An antibody Fv against a YopX domain protein

The starting design is an antibody Fv that sits across a helical stretch of its target, a YopX protein domain-containing protein, with its light chain reaching toward a nearby loop. Every structure and outcome here is a computer prediction, and none has been tested at the bench.

The target sequence: MYGWIITRDVLFEKGDHSEAETEKIGTMGGHNTTFSKEEILKGVAFQMYDDDMNLYYEGKIVGDYDGFEPLDDFGMPNAGCTSIWYNGKQL

The starting design: VH: EVQLQQSGAELVKPGASVKLSCTSSGFTSTTGLFQWVKQRPEEGLEWIGRINLYNRNTKYDPKFQGKATITVDTSSNTAYLQLNSLTSEDTALYYCTRFAFRGGKKYIYWGQGTLVTVSA VL: DIQMTQSPASLSASVGETVTITCRASGNIYSILSWFQQKQGKSPQLLVYSASRLADGVPSRFSGSGSGTQYSLKINSLQPEDFGTYYCQHMYSYPFTFGGGTKLEIK

Modelled complex:
């Protein structure tokens, strides 16, 4: 079981005219409600980028994860992120 | 030009298995998300699951756990859907999809569909 | 799992009318919602993503709106080529469920 949360939405900050005008900060993913928002916010930081190294999202993750979950669950299907980074290293 | 080409129609007996294929071309990303979707007329579109081409991680709708297995061959840009223990309820059109993002816009490409008919 | 309730299941309208199709999610999906059009005998095609962003090549008479759990697809000035079946899909959490569909028939 794992949980992640989006803490920064760079696409929204840049005023992407095609967004639903809904900021994605606070979006949570994972298998269930095992982790509170407060617990996830204390988790390990990640950043998600596109192929050109444009930052799209930042977030936090907790639990039993391999590290690709925010990318597979959210960044790629929602915005086309292609990489996820932890502690300055691409996974 | 981006394309998804699916394998041909299947006519099979109950209890058999089939493996459908979906070959993509014209995509420039080394990472990609393939999805499989089932369509029966009375139920509309049903999401089966997805696979990340790069890391091969899968997720399934619980309804298809044990029924469907999604795999990929990264070198040929081909996704596969294996369906086991076929019954008449598996008779459907099966689509593959793949996402692409270009110029800040999202594209969802669909294959032409593969008809699977399960007949005694 | 988040369920998508799409309404109406079928709809008859005349050319030139404005129609609205709705999808309700059983929980917040943060505007991570797409609309698809499927014409008879063809694969579905993306119309709208992120609730309100129009896909490339889609006529401006289509528009999406909504947030939270309530979302709509609006078709202004209905054309004969618009008949078919419309589906919403959320991609917020697994499974990425579709709505039940709306069959649009033109009188």
């Amino acid at each position: 079981m794992y949980g992640w949360i989006i803490t920064r939405d760079v696409l929204f900050e840049k005023g992407d005219h095609s967004e639903a005008e809904t900021e994605k900060i606070g979006t949570m993913g994972g298998h269930n409600t095992t982790f509170s928002k407060e617990e996830i916010l204390k988790g390990v930081a990640f950043q998600m980028y596109d192929d050109d190294m444009n930052l799209y999202y930042e977030g936090k993750i907790v639990g039993d994860y391999d590290g690709f979950e925010p990318l597979d669950d959210f960044g790629m299907p929602n915005a086309g992120c292609t990489s996820i980074w932890y502690n300055g290293k691409q996974l | 030009e981006v394309q998804l080409q699916q394998s041909g129609a299947e006519l099979v007996k109950p209890g058999a298995s089939v493996k459908l294929s979906c070959t993509s071309s014209g995509f420039t990303s080394t990472t990609g998300l393939f999805q499989w979707v089932k369509q029966r007329p009375e139920e509309g579109l049903e999401w089966i699951g997805r696979i990340n081409l790069y890391n091969r991680n899968t997720k399934y709708d619980p309804k298809f756990q044990g029924k469907a297995t999604i795999t990929v061959d990264t070198s040929s840009n081909t996704a596969y859907l294996q369906l086991n223990s076929l019954t008449s309820e598996d008779t459907a059109l099966y689509y593959c999809t793949r996402f692409a993002f270009r110029g800040g816009k999202k594209y969802i490409y669909w294959g032409q569909g593969t008809l699977v008919t399960v007949s005694a | 799992d988040i369920q998508m309730t799409q309404s109406p299941a079928s709809l008859s309208a005349s050319v030139g009318e404005t129609v609205t199709i709705t999808c309700r999610a059983s929980g917040n999906i943060y505007s991570i919602l797409s609309w698809f059009q499927q014409k008879q005998g063809k694969s579905p095609q993306l119309l709208v993503y992120s609730a309100s962003r129009l896909a490339d090549g889609v006529p401006s008479r289509f528009s999406g709106s909504g947030s939270g759990t309530q979302y709509s697809l609006k078709i202004n000035s209905l054309q004969p080529e618009d008949f078919g079946t419309y589906y919403c899909q959320h991609m917020y959490s697994y499974p990425f469920t579709f709505g039940g569909g709306t069959k649009l028939e033109i009188k």

Binder residues are marked HC for heavy chain or LC for light chain, and unmarked residues belong to the target. Numbering runs sequentially along each chain.

HC T31, HC L33 and HC F99 cover M76 and P77, with HC F101 lying along N78 to G80. Nearby, HC N52 and HC N55 hydrogen bond to D72, while D73 takes a salt bridge from HC R50 and a hydrogen bond from LC Y94. Each round makes replacements in the parent, the best design so far, and is judged against it.

Round 1 combines HC T31H, HC N52H and LC Y92D, and predicted binding is much weaker. In the parent, HC T31 rests against M76, HC N52 bonds to D72, and LC Y92 lies on T27 while bonding to the M28 backbone. The variant has no reliable placement, so we cannot tell which of these contacts matters most.

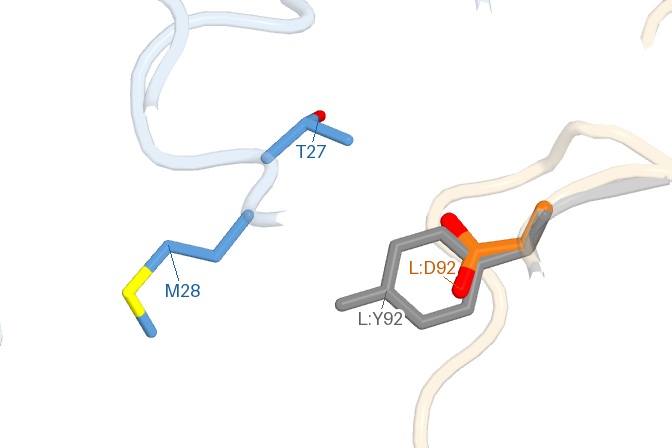
LC Y92D near target T27 and M28, overlaid on the parent's pose, with the old side chain gray, the new one orange and target residues blue. Dashes in these pictures mark polar contacts in a single prediction; the text follows the consensus of the predictions, so the two can differ.

Round 2 tries HC S29H, HC G32L and LC S52H, which are expected to reduce affinity sharply. The original residues contribute little: HC S29 has no lasting contact, HC G32 grazes M76, and LC S52 brushes S18 and A20. All become bulkier, so crowding is plausible, but the uncertain pose leaves that unconfirmed.

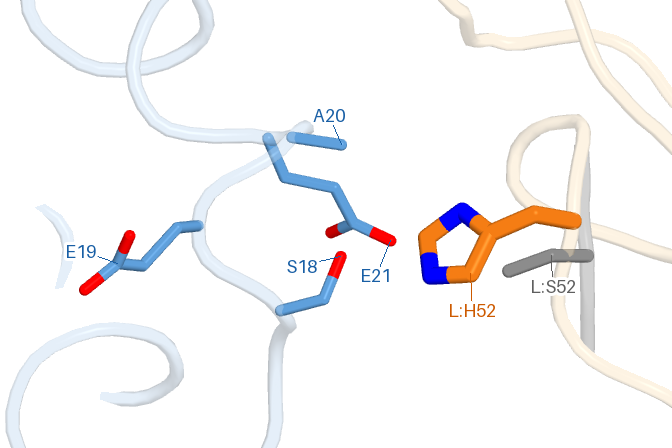
LC S52H beside target S18, E19, A20 and E21.

In round 3, LC Y94D alone is predicted to bind far more weakly. The tyrosine leans on D73 and hydrogen bonds to both D73 and the D72 backbone. Aspartate is shorter and would bring negative charge toward an acidic pair, a likely reason the complex no longer settles into a clear arrangement.

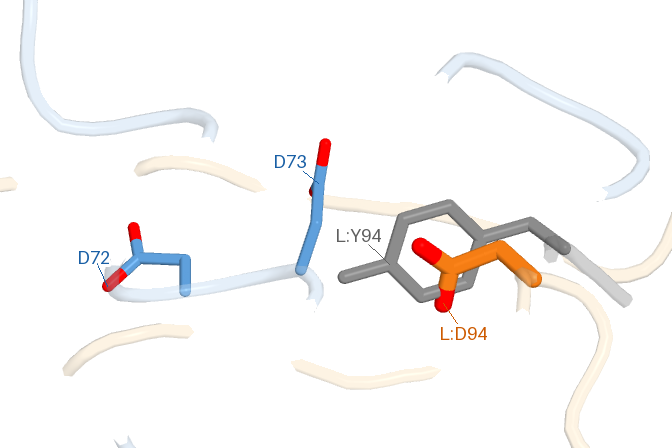
LC Y94D with target D72 and D73.

Round 4 brings HC G32S, LC M91S and LC F96W, and predicted binding is stronger. LC M91 only skims D73 and P77, whereas serine there hydrogen bonds to N78 through side chain and backbone. LC W96 reaches P77, giving the proline ring a broad aromatic partner where phenylalanine merely grazed D73. HC position 32 stays marginal. The light chain contacts plausibly explain the gain, though neither is tested alone. All three replacements enter the parent.

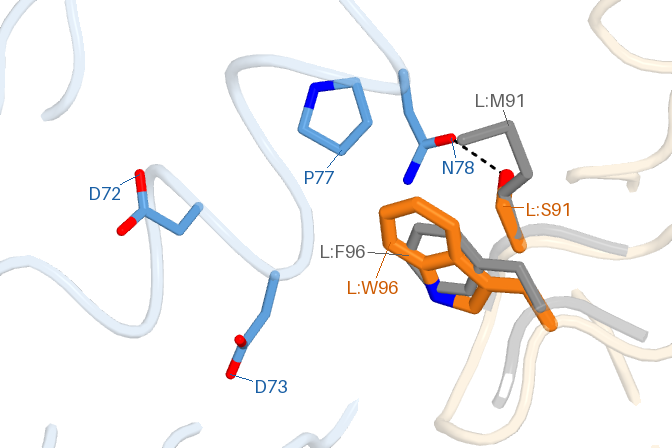
LC M91S and LC F96W with target D72, D73, P77 and N78.

Round 5 makes HC L33K, and the variant is predicted to bind much more weakly, with no dependable pose. Leucine nestles against the nonpolar M76 and P77. Although acidic residues are close, lysine probably pays too much to bury its charge here.

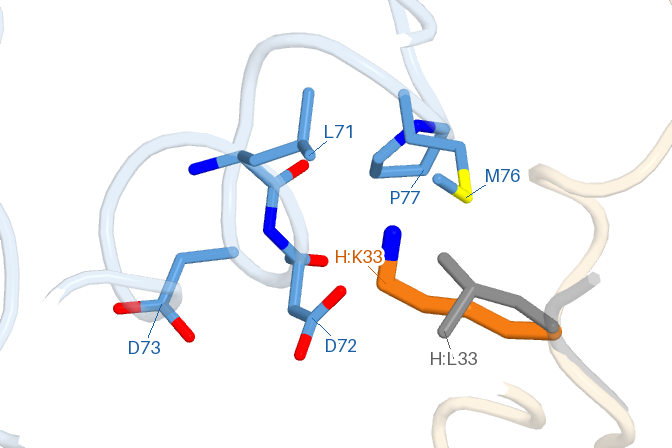
HC L33K overlaid on the parent's pose, near target D72, D73, M76 and P77.

HC T30S, LC S52E and LC Y94K make up round 6, and predicted binding is far weaker. The variant cannot be placed reliably. HC T30 and LC S52 are peripheral in the parent, while LC Y94 holds D73. With both aspartate and lysine faring poorly at LC position 94, the tyrosine's shape may matter more than charge, although the accompanying replacements cloud this case.

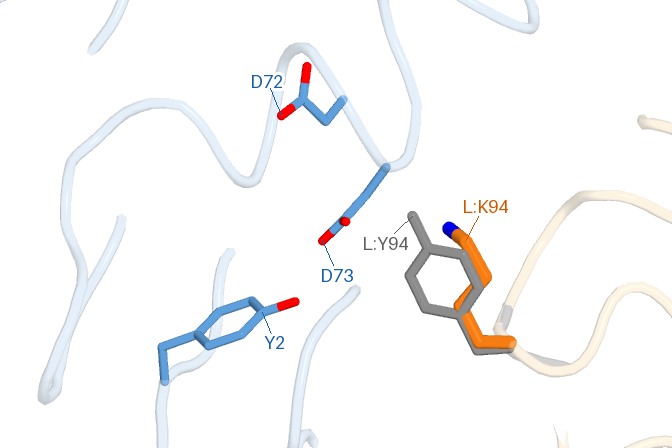
LC Y94K overlaid on the parent's pose, near target Y2, D72 and D73.

Round 7 tests LC R53K, which leaves predicted affinity about the same. Arginine only brushes H17, S18 and E21, while lysine rests on S18 and forms a salt bridge with E21. Elsewhere, the backbone bond from LC S91 to N78 disappears, perhaps offsetting that gain. The parent keeps arginine.

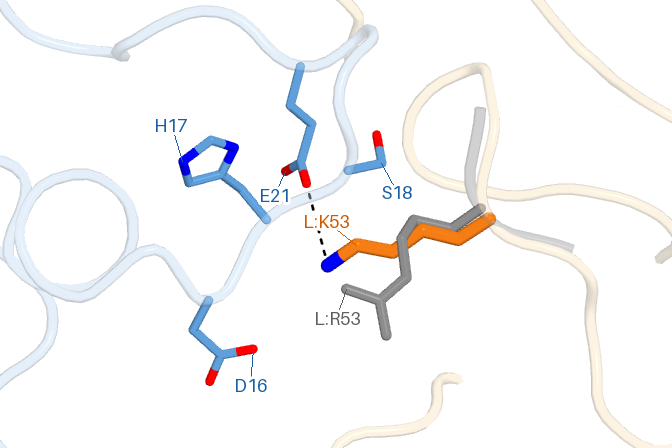
LC R53K with target D16, H17, S18 and E21.

Round 8 introduces HC G104R, which is expected to enhance affinity. Glycine makes no consistent contact, but arginine stretches along L11, D16 and Y56, forms a salt bridge with D16 and bonds to the A79 backbone. Its long stem and charged tip seem well matched to this partly nonpolar, partly acidic patch. HC T30 also settles against D51 and T82. The replacement is carried forward.

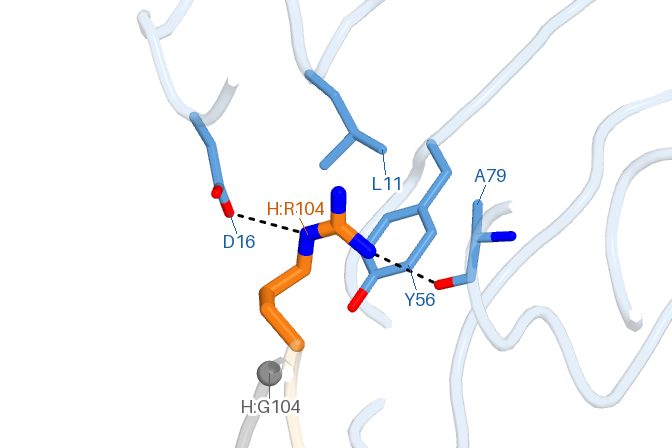
HC G104R with target L11, D16, Y56 and A79.

With LC S31G, LC I32L and LC Y92F in round 9, the design is predicted to bind more tightly. Glycine gives up the serine's bond to the A20 backbone, and leucine keeps the isoleucine's contacts with K24, F74 and N78. LC F92 holds on to T27 and adds F74, an aromatic pairing that may help. Elsewhere, HC L33 gains D72, while LC R53 trades polar bonds for contact with S18. The credit cannot be divided, and all three join the parent.

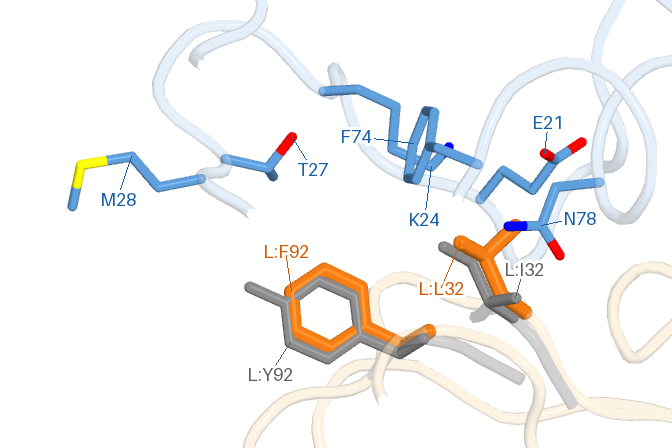
LC I32L and LC Y92F with target K24, T27, F74 and N78.

Round 10 applies HC N55T, HC F99I and LC L32I, with little change in predicted binding. Threonine still meets F68 and bonds to D72, HC I99 still covers P77, and LC I32 keeps the leucine's partners. These positions appear to tolerate side chains of similar character. The parent stands.

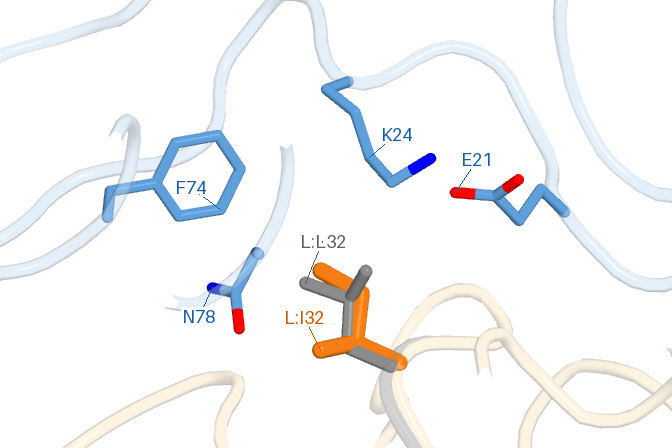
LC L32I with target E21, K24, F74 and N78.

After LC Y30F in round 11, expected affinity is essentially unchanged. Tyrosine lies against K24 and T27; phenylalanine loses T27 but stays on K24 and adds a backbone hydrogen bond to it. The hydroxyl looks dispensable, but with no advantage to removing it, tyrosine stays.

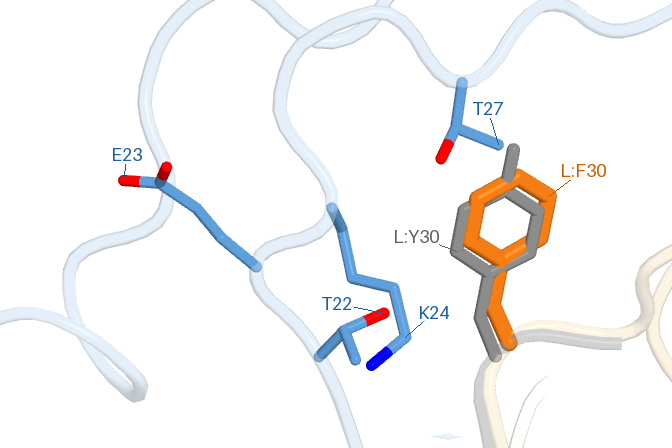
LC Y30F with target T22, E23, K24 and T27.

Round 12 groups HC F101L, HC R104F and LC W96Y, which are expected to reduce affinity greatly. HC F101 spans P77, A79 and G80, but leucine retains only G80. HC F104 loses the arginine's whole network, including the D16 salt bridge. LC Y96 leaves P77 and bonds to the D73 backbone instead. Thinner coverage of the proline and the loss around D16 probably both contribute.

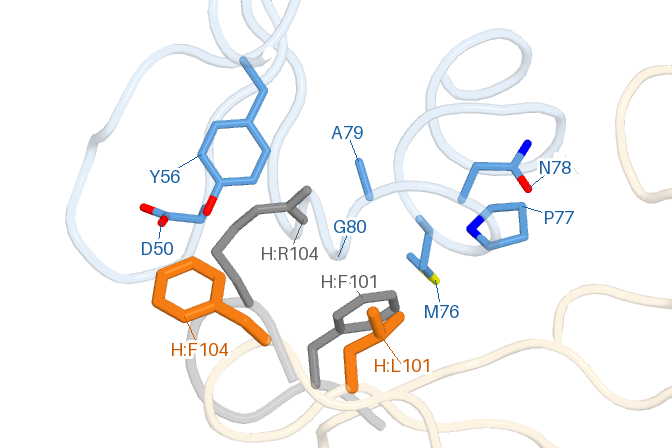
HC F101L and HC R104F with target Y56, P77, A79 and G80.

For round 13, the replacements are HC T30S, HC F101L and LC G31D, and predicted binding is much weaker. HC position 30 remains marginal, and HC L101 again falls short of P77. LC D31 gains hydrogen bonds to T22 and a salt bridge with K24, yet LC Y30 loses K24, and both LC S50 and LC R53 lose contacts with S18. New polar bonds may be worth little when their neighbors are displaced.

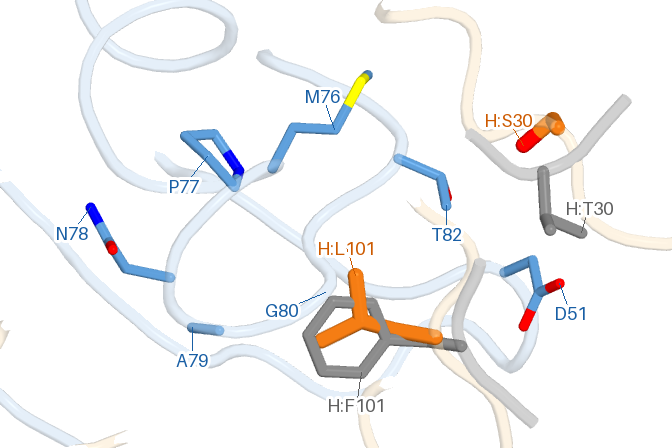
HC F101L and HC T30S with target D51, P77, A79, G80 and T82.

Round 14 returns to LC R53K in the current parent, and predicted affinity holds about level. Here arginine has a salt bridge with D16 and lies against H17 and S18, while lysine keeps only S18. That bridge therefore seems to add little. Arginine remains in place.

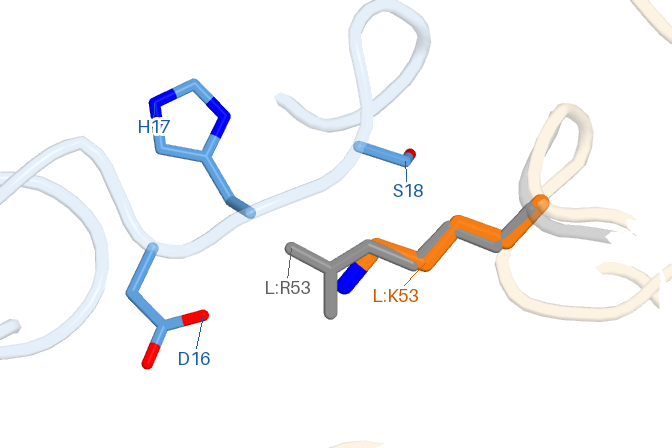
LC R53K with target D16, H17 and S18.

Round 15 combines HC N55K, HC R104I and LC S50K, giving a variant predicted to bind far more weakly. HC K55 stays on F68 but loses the D72 bond. HC I104, short and uncharged, only skims the patch that arginine fills. LC K50 exchanges the serine's backbone bond to S18 for a bond to the N78 backbone, and the LC R53 bridge goes too. Losing HC R104 is a likely contributor, given its effect in round 8.

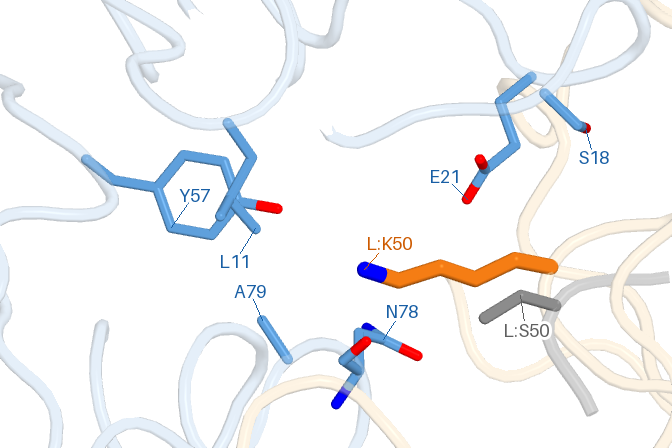
LC S50K with target S18, E21, N78 and A79.

In round 16, HC N55G, LC S52G and LC F92W are expected to reduce affinity. HC G55 lets go of F68 and D72, although HC R56 moves onto F68. LC W92 keeps T27 but loses F74, so the larger ring seems a poorer fit. LC position 52 stays peripheral. Hydrogen bonds from HC N57 to D66 and from LC Y94 to the D72 backbone also vanish, leaving several possible causes.

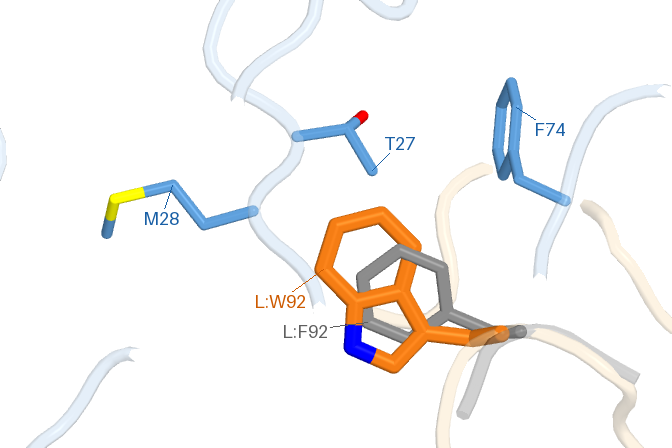
LC F92W with target T27, M28 and F74.

Round 17 tries HC T30G, HC F101L and LC R53S, and predicted binding is weaker. HC position 30 makes only glancing contact either way. LC S53 gives up D16 and H17 and hardly reaches S18, and HC L101 once more misses P77. Every variant carrying HC F101L loses that contact and fares worse, which suggests the ring matters, though the replacement never appears alone.

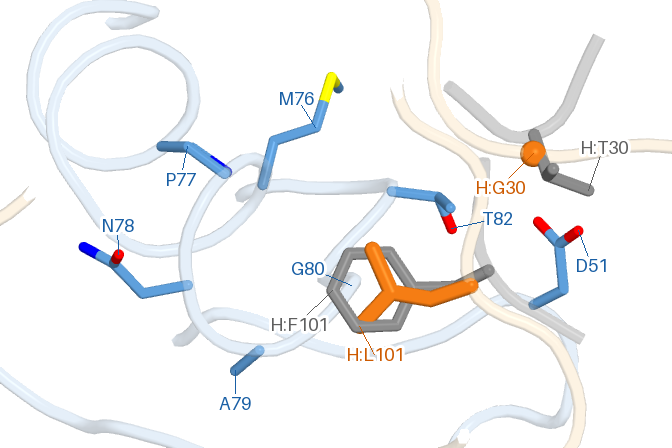
HC F101L and HC T30G with target D51, P77, A79, G80 and T82.

Round 18 makes HC L33G, HC N52D and LC S91G, and the design is predicted to bind much more weakly. No trustworthy pose emerges. The glycines remove the leucine that covers D72, M76 and P77 and the serine hydroxyl that bonds to N78, while aspartate puts a like charge beside D72. Any of these could be responsible.

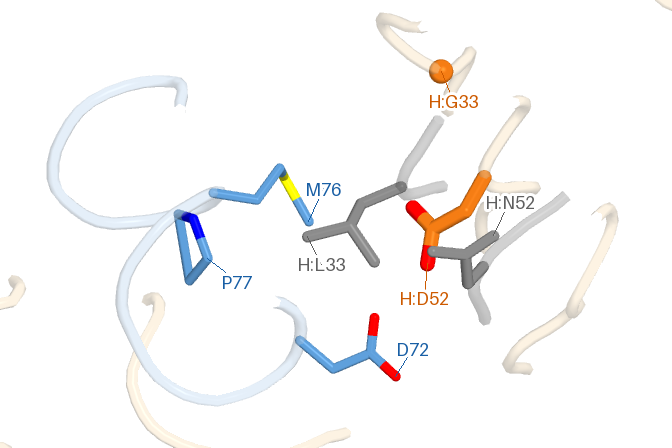
HC N52D and HC L33G with target D72, M76 and P77.

The best design overall is the one from round 9, carrying HC G32S and HC G104R together with LC S31G, LC I32L, LC M91S, LC Y92F and LC F96W. It is predicted to bind far more tightly than the starting design, and its interface is modelled with confidence.

The final design: VH: EVQLQQSGAELVKPGASVKLSCTSSGFTSTTSLFQWVKQRPEEGLEWIGRINLYNRNTKYDPKFQGKATITVDTSSNTAYLQLNSLTSEDTALYYCTRFAFRGRKKYIYWGQGTLVTVSA VL: DIQMTQSPASLSASVGETVTITCRASGNIYGLLSWFQQKQGKSPQLLVYSASRLADGVPSRFSGSGSGTQYSLKINSLQPEDFGTYYCQHSFSYPWTFGGGTKLEIK

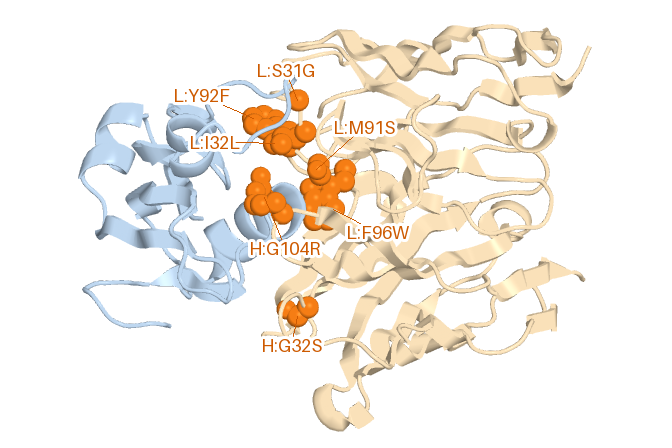
The whole final complex, with the target pale blue, the binder pale orange and side chains that differ from the start as orange spheres.

The predictions favor a binder that surrounds the target's M76 and P77 with nonpolar side chains: leucine at HC 33, phenylalanine or isoleucine at HC 99, and aromatic rings at HC 101 and LC 96. Beside them, F74 suits phenylalanine at LC 92 and leucine or isoleucine at LC 32, while N78 suits a small hydrogen bonding serine at LC 91. Many of these preferences come from grouped replacements and remain tentative.

The acidic D72 and D73 are best met by tyrosine at LC 94, asparagine at HC 52, asparagine or threonine at HC 55, and the existing HC R50. The clearest single predicted gain is arginine at HC 104, reaching L11, D16 and Y56. LC 30 and LC 53 are more forgiving of conservative changes. The predictions argue against charge at HC 33 or LC 94, acidic side chains facing D72 and D73, and replacements that uncover P77 or strip away the reach and charge of HC R104.